Client: A lone tyrosine marks one edge of this largely helical site. The target is a type II restriction endonuclease DpnII-like domain-containing protein from Mycoplasmopsis felis.

The target sequence is: MLDLISNKIINNLVDYVLGVEVGLDSNSRKNRTGKSVETIIENHILESGYIENHTYFKQTTLRKVFTSVNLNNSFNKDILEKQFDFILLDKFNNIYCIECNFYQKNGSKLNEVARSYKHLYLESKSIDGFNFIWITDGIGWKGSKKILEDVFGTIPHLYNIKDLENGILKNLSPKVNKINNKSFSSIY

My starting minibinder is: HLSGETEEEREERLRKEFVKGLMPLLLELKKEYDKYAKTPEEKERFRQYMKRMGQEYLKAFAERAAAQ

Predicted starting complex, target first:
Amino acid sequence: MLDLISNKIINNLVDYVLGVEVGLDSNSRKNRTGKSVETIIENHILESGYIENHTYFKQTTLRKVFTSVNLNNSFNKDILEKQFDFILLDKFNNIYCIECNFYQKNGSKLNEVARSYKHLYLESKSIDGFNFIWITDGIGWKGSKKILEDVFGTIPHLYNIKDLENGILKNLSPKVNKINNKSFSSIY
Amino acid sequence: HLSGETEEEREERLRKEFVKGLMPLLLELKKEYDKYAKTPEEKERFRQYMKRMGQEYLKAFAERAAAQ
């Protein structure tokens, strides 16, 4: 708790609690520039040094990724078959599976997603080398205090676009991990 | 920290406790924000003030956690 994640929690919760006054209204700016949320996130992935179809992948499953990069795995079937918006493989044998959701107005769909992603995290947190990341904005959280408290207290990698702009994808976990008999360094 | 806890379990417990204490603080500060911060400049100043108060809470929380 005494790490950099605590500072991100403070900044994001302040912005969520204030909702109306967050200076980073990514939905409005993104809509005006015509760029999709996925395109914006992909650009940050690229800027962080990942390479498409080698060390990051889009709209796919871990099973397909491990097949395409010829790596063995021991992950359970439920995780292997889930589709994620992005999957990143770092040089330390860590896997980051990213879901991104941005909502312009109502928070009800965000609340459903929040419960689903909390469950995903809790079911997957014991899987060595696997890291769930949820990227969303703060403006959709208005009026859902208990859900907000719950997900920020539970999911460690819960970020917004400002966190991406500040380079959070470059500063993910440095832990060296072995997921199978073959190191990810073989694809770097 | 508690006996028998892994480091990951301790971090999860502390994160939950940290957020649980932080939320009431921020909600009280929001009441003052709603009451007094009217201009965009005042709103931004208060937003930064709330972040500083969160940092003070983190410092106190960290001291209590280290004493366990």

How do they fit together?

Consultant: Every structure and outcome here is computed, and none is measured. Two binder helices cover a hydrophobic stretch of the target running from Ile9 to Leu18. The first also reaches the target's Gly153, Lys125 and that tyrosine, Tyr121, while the second meets the target's Asp15.

Client: What do Leu14→Asn and Phe18→Ser do in the binder's first helix?

Consultant: Predicted binding is greatly reduced. Leu14 rests on the target's Met1, and Phe18 on its Ser6, Ile9 and Ile10. The variant has no reliable placement, plausibly because small polar side chains cannot cover that greasy surface.

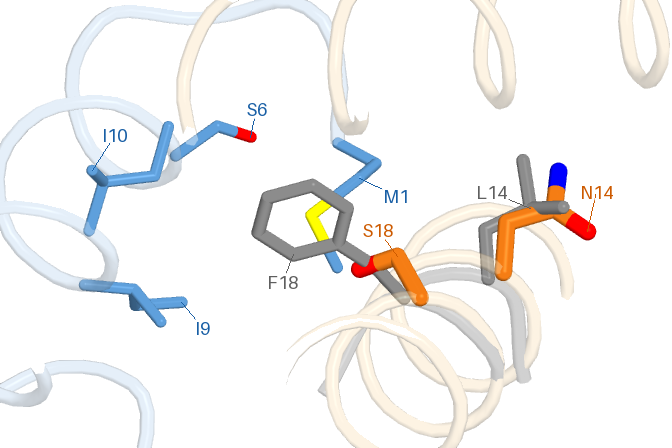
Leu14→Asn and Phe18→Ser near target Met1, Ser6, Ile9 and Ile10, with old side chains gray, new ones orange and target residues blue, as in all close-ups. Dashes in these pictures mark polar contacts in a single prediction; some don't hold up in repeat predictions, and the text doesn't count them.

Client: And Phe61→Leu with Ala62→Trp, in the second helix?

Consultant: This scores far below the start. The original residues touch the target's Met1 and Leu2 respectively. Leucine removes a ring and tryptophan adds considerable bulk, so either might spoil the fit, but no dependable complex emerges to show which.

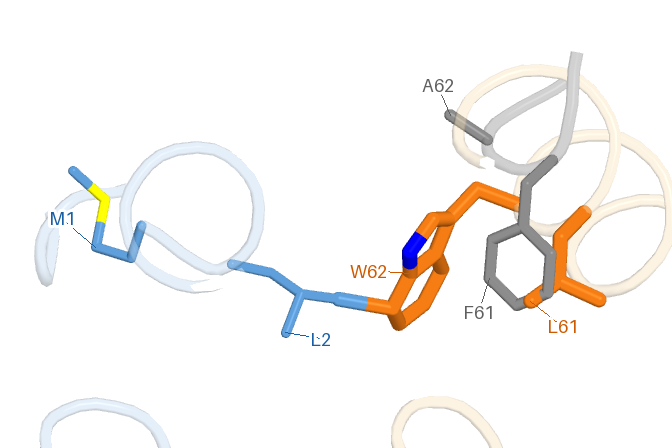
Phe61→Leu and Ala62→Trp beside target Met1 and Leu2.

Client: How about Phe18→Met with Val19→Gly?

Consultant: A much weaker binder is expected, with an uncertain position. Val19 nestles among the target's Ile9, Glu149, Phe152 and Gly153. Glycine would empty that space and could loosen the helix, just as its neighbour loses an aromatic ring.

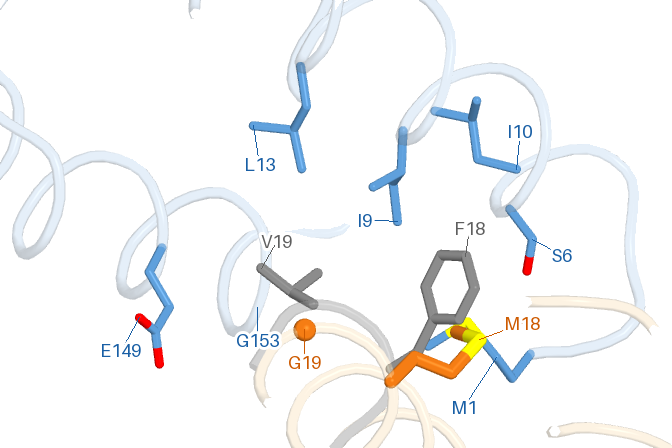
Phe18→Met and Val19→Gly near target Ile9, Ile10, Glu149 and Gly153.

Client: What about Leu26→Ile with Leu27→Tyr?

Consultant: Predicted binding is improved, making this the current lead. Ile26 keeps leucine's contacts with the target's Leu13 and Val14 and adds Val17. Tyr27, like the leucine it replaces, lies against the target's Val17 and Lys145. Fuller coverage of Val17 may explain the gain, though neither replacement can be credited alone.

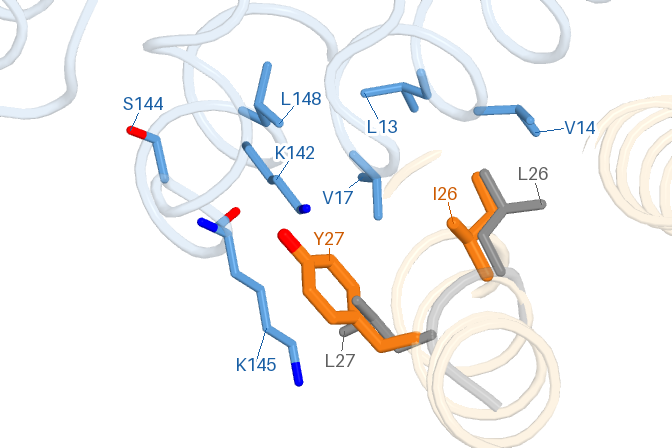
Leu26→Ile and Leu27→Tyr near target Leu13, Val14, Val17 and Lys145.

Client: Building on that, Phe18→Met with Gly54→Asp?

Consultant: The variant scores far below the current lead and finds no convincing pose. Gly54, in the second helix, only grazes the target's Ile10. Aspartate would bring charge to that nonpolar spot, while flexible methionine may cover it less well than Phe18.

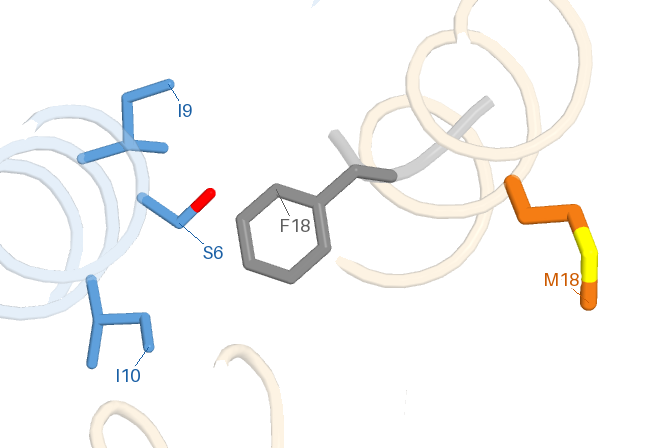
Phe18→Met near target Ser6, Ile9 and Ile10.

Client: Lys16→Asp with Leu58→Asn?

Consultant: Predicted binding is sharply reduced. In the current lead, Lys16 leans on the target's Gly153, and Leu58 on its Ser6 and Ile10. The variant cannot be placed reliably, perhaps because polar asparagine suits Ile10 poorly, although the charge reversal could contribute.

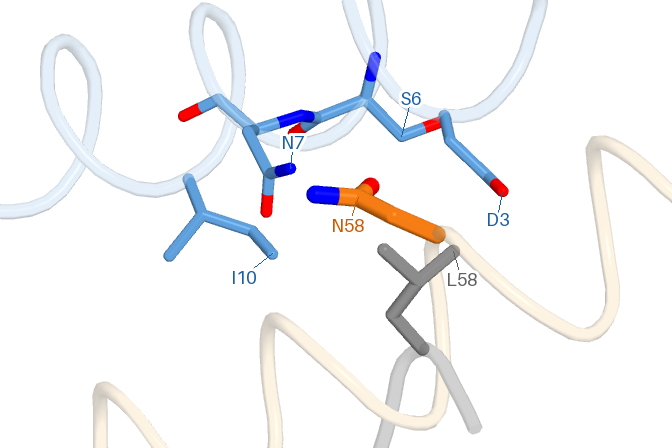
Leu58→Asn near target Ser6, Asn7 and Ile10.

Client: What if Leu58→Asp comes with Lys20→Asn?

Consultant: It is expected to be a far weaker binder, again without a settled pose. Lys20 merely brushes the target's Glu149, so I suspect position 58 more. Burying aspartate against the target's Ile10 would be costly.

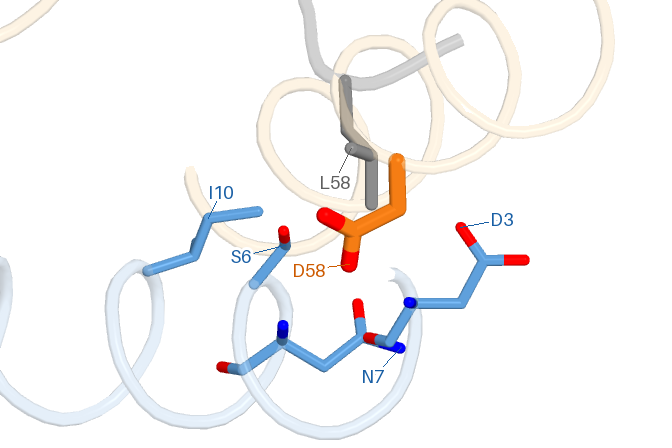
Leu58→Asp near target Asp3, Ser6 and Ile10.

Client: And Lys16→Arg with Met50→Asn?

Consultant: That scores far below the current lead, with no trustworthy arrangement. Arginine preserves the charge of the lysine beside the target's Gly153. The likelier problem is losing Met50, whose long nonpolar side chain covers the target's Val14 and Leu18.

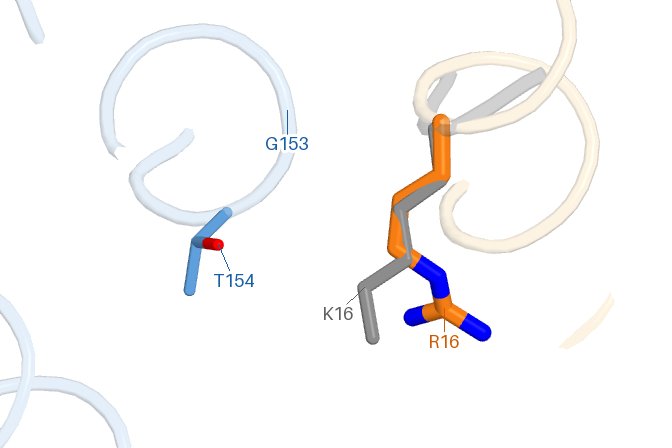
Lys16→Arg beside target Gly153 and Thr154.

Client: How does Lys20→Glu with Tyr27→Arg fare?

Consultant: Predicted binding is reduced. Glu20, like lysine, hardly reaches the target's Glu149. Arg27 forms a salt bridge with Glu149 but gives up tyrosine's packing on the target's Val17 and Lys145. The binder's Val19 gains a contact, while Lys16 and Met23 each lose one. The new charge pair apparently cannot repay the lost packing.

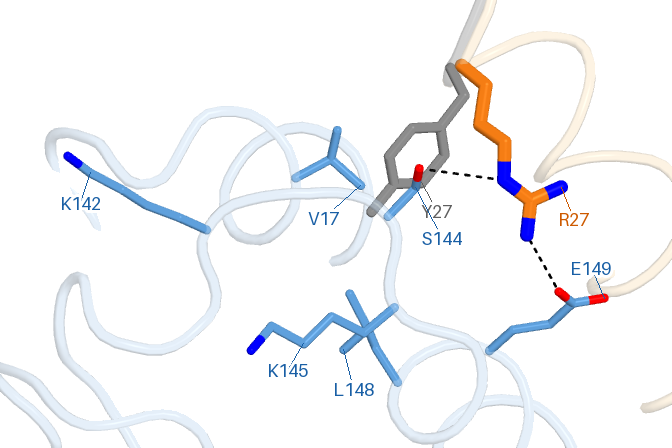
Tyr27→Arg near target Val17, Lys145 and Glu149.

Client: What about Glu12→Asp with Asp34→Gln?

Consultant: This scores above the current lead and takes its place. Glu12 pairs with the target's Lys125. The shorter Asp12 keeps that salt bridge and restores a hydrogen bond to the target's Tyr121 seen in the starting design. Position 34 has no steady target contact either way. The binder's Lys30 also gains a hydrogen bond to the backbone of the target's Val17, while Lys16 leaves Gly153. The added bonds may help, but the replacements' shares cannot be separated.

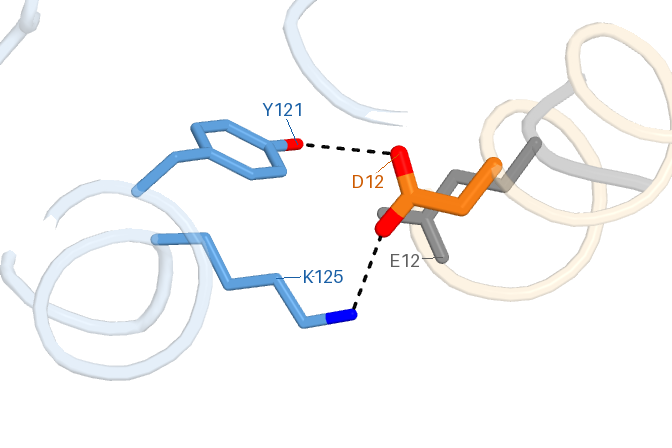
Glu12→Asp beside target Tyr121 and Lys125.

Client: From there, Arg47→His with Lys51→Tyr?

Consultant: A much weaker binder is expected. Both original second-helix residues form salt bridges with the target's Asp15. Their replacements hydrogen-bond to it instead and keep the nearby packing, with His47 also touching the target's Val20, but the binder shifts. Asp15 seems to prefer positively charged partners.

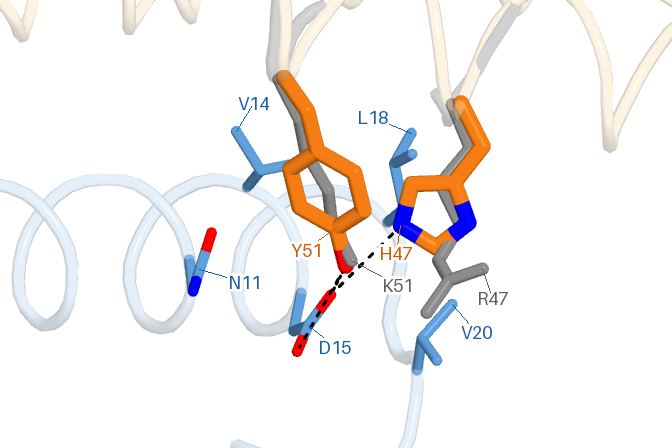
Arg47→His and Lys51→Tyr near target Asn11, Val14, Asp15, Leu18 and Val20.

Client: And Glu11→Gln with Arg47→Gln?

Consultant: Predicted binding is heavily reduced, and the placement becomes uncertain. Glu11 has no lasting target contact, whereas Arg47 pairs with the target's Asp15 and lies on its Leu18. Neutral glutamine cannot form that salt bridge, which is the likelier loss.

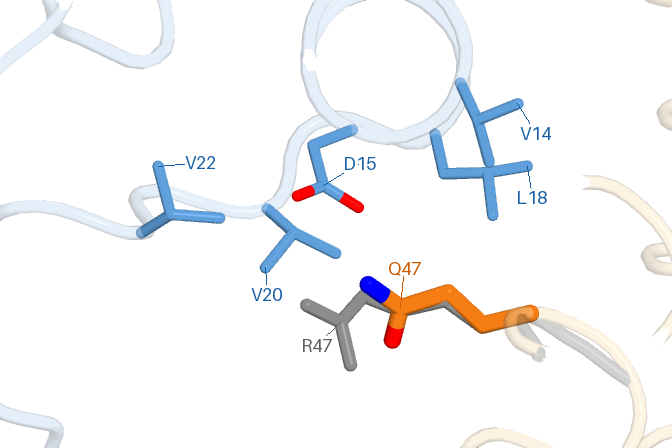
Arg47→Gln near target Asp15 and Leu18.

Client: Phe18→Met with Phe61→Tyr?

Consultant: The pair scores far below the current lead, without a credible pose. Phe61 no longer touches the target steadily in the lead, so suspicion falls on losing the Phe18 ring over the target's Ile9 and Ile10. Methionine there fares badly with each partner, although it never appears alone.

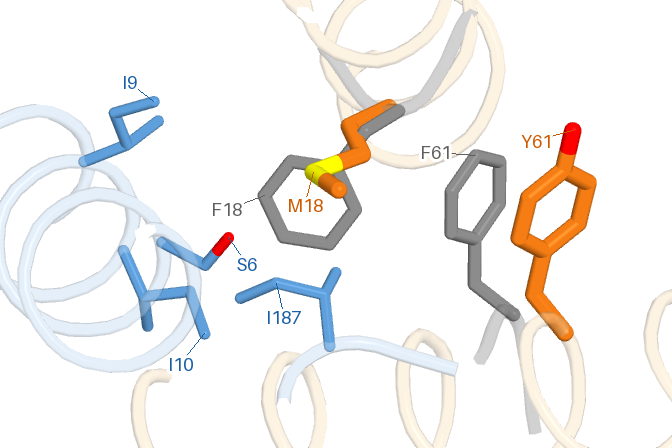
Phe18→Met and Phe61→Tyr near target Ser6, Ile9, Ile10 and Ile187.

Client: What happens with Glu8→Asp and Leu14→Tyr?

Consultant: This is expected to be a far weaker binder. Asp8 loses glutamate's faint touch on the target's Lys125. Leu14 has no steady contact in the current lead, while Tyr14 reaches the target's Leu2, but in a shifted pose. The binder's Arg15 leaves Gly153, and its Asp12 trades Tyr121 and Lys125 for the target's Lys58, near the like charges of Glu42 and Glu52. The bulkier ring may favor this displacement.

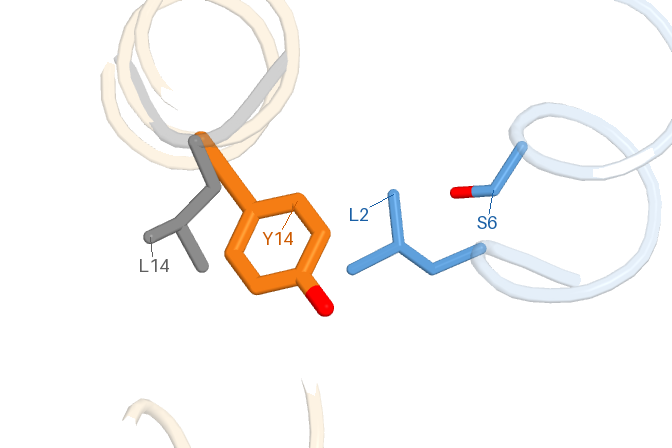
Leu14→Tyr near target Leu2 and Ser6.

Client: And Leu14→Gln with Arg47→Thr?

Consultant: Predicted binding is greatly reduced. Gln14 just skims the target's Met1, and Thr47 keeps arginine's contact with Leu18 but loses the Asp15 salt bridge. The binder moves, pulling its Asp12 from Tyr121 and Lys125 and its Arg15 from Gly153. This again suggests that position 47 needs its charge.

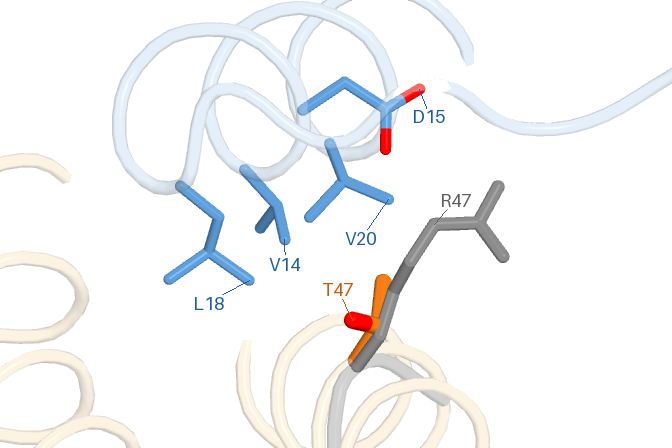
Leu14→Gln and Arg47→Thr, with the latter shown near target Asp15 and Leu18.

Client: How about Glu8→Arg with Glu11→Pro?

Consultant: The variant scores far below the current lead. Neither new residue holds a target contact, and the old ones offer only Glu8's glancing touch on Lys125, so local contacts explain little. Proline may disturb the first helix, or arginine may repel the target's Lys125. The binder shifts, with Asp12 and Arg15 displaced as in the Tyr14 variant.

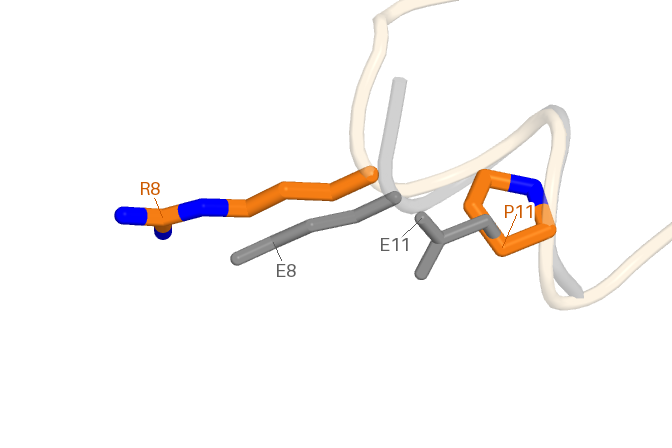
Glu8→Arg and Glu11→Pro, with no target residue close enough to draw.

Client: Which design is best overall?

Consultant: The one carrying Glu12→Asp, Leu26→Ile, Leu27→Tyr and Asp34→Gln. It scores far above the start, and its interface is predicted with confidence.

Its sequence is: HLSGETEEEREDRLRKEFVKGLMPLIYELKKEYQKYAKTPEEKERFRQYMKRMGQEYLKAFAERAAAQ

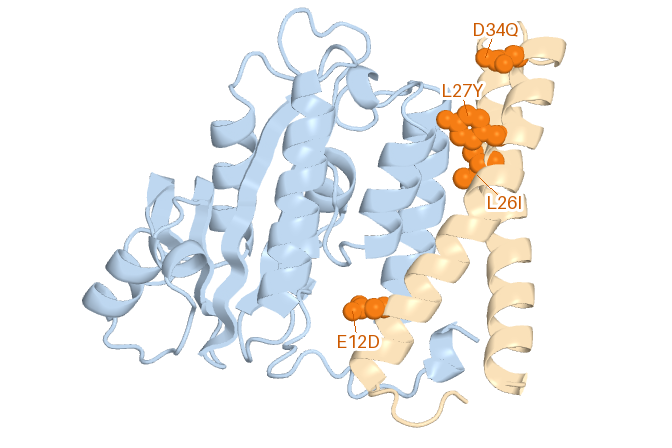
The final complex, with the target pale blue, the binder pale orange and side chains that differ from the start as orange spheres.

Client: So what does this target want from a binder?

Consultant: The predictions favor a continuous nonpolar face with charged partners at its edges, though paired replacements leave individual roles inferred. The binder's Phe18, Val19, Leu22 and Leu58 cover the target's Ile9 and Ile10. Its Met23, Ile26, Tyr27 and Met50 extend that cover across the target's Leu13, Val14, Val17 and Leu18.

At the edges, they favor an aspartate at binder position 12 for the target's Tyr121 and Lys125, Arg15 against the target's Gly153, and positive side chains at 47 and 51 for the target's Asp15. They argue against losing the ring at 18, glycine at 19, polar residues at 50 or 58, and proline early in the first helix, and against trading the packing at 27 for a salt bridge.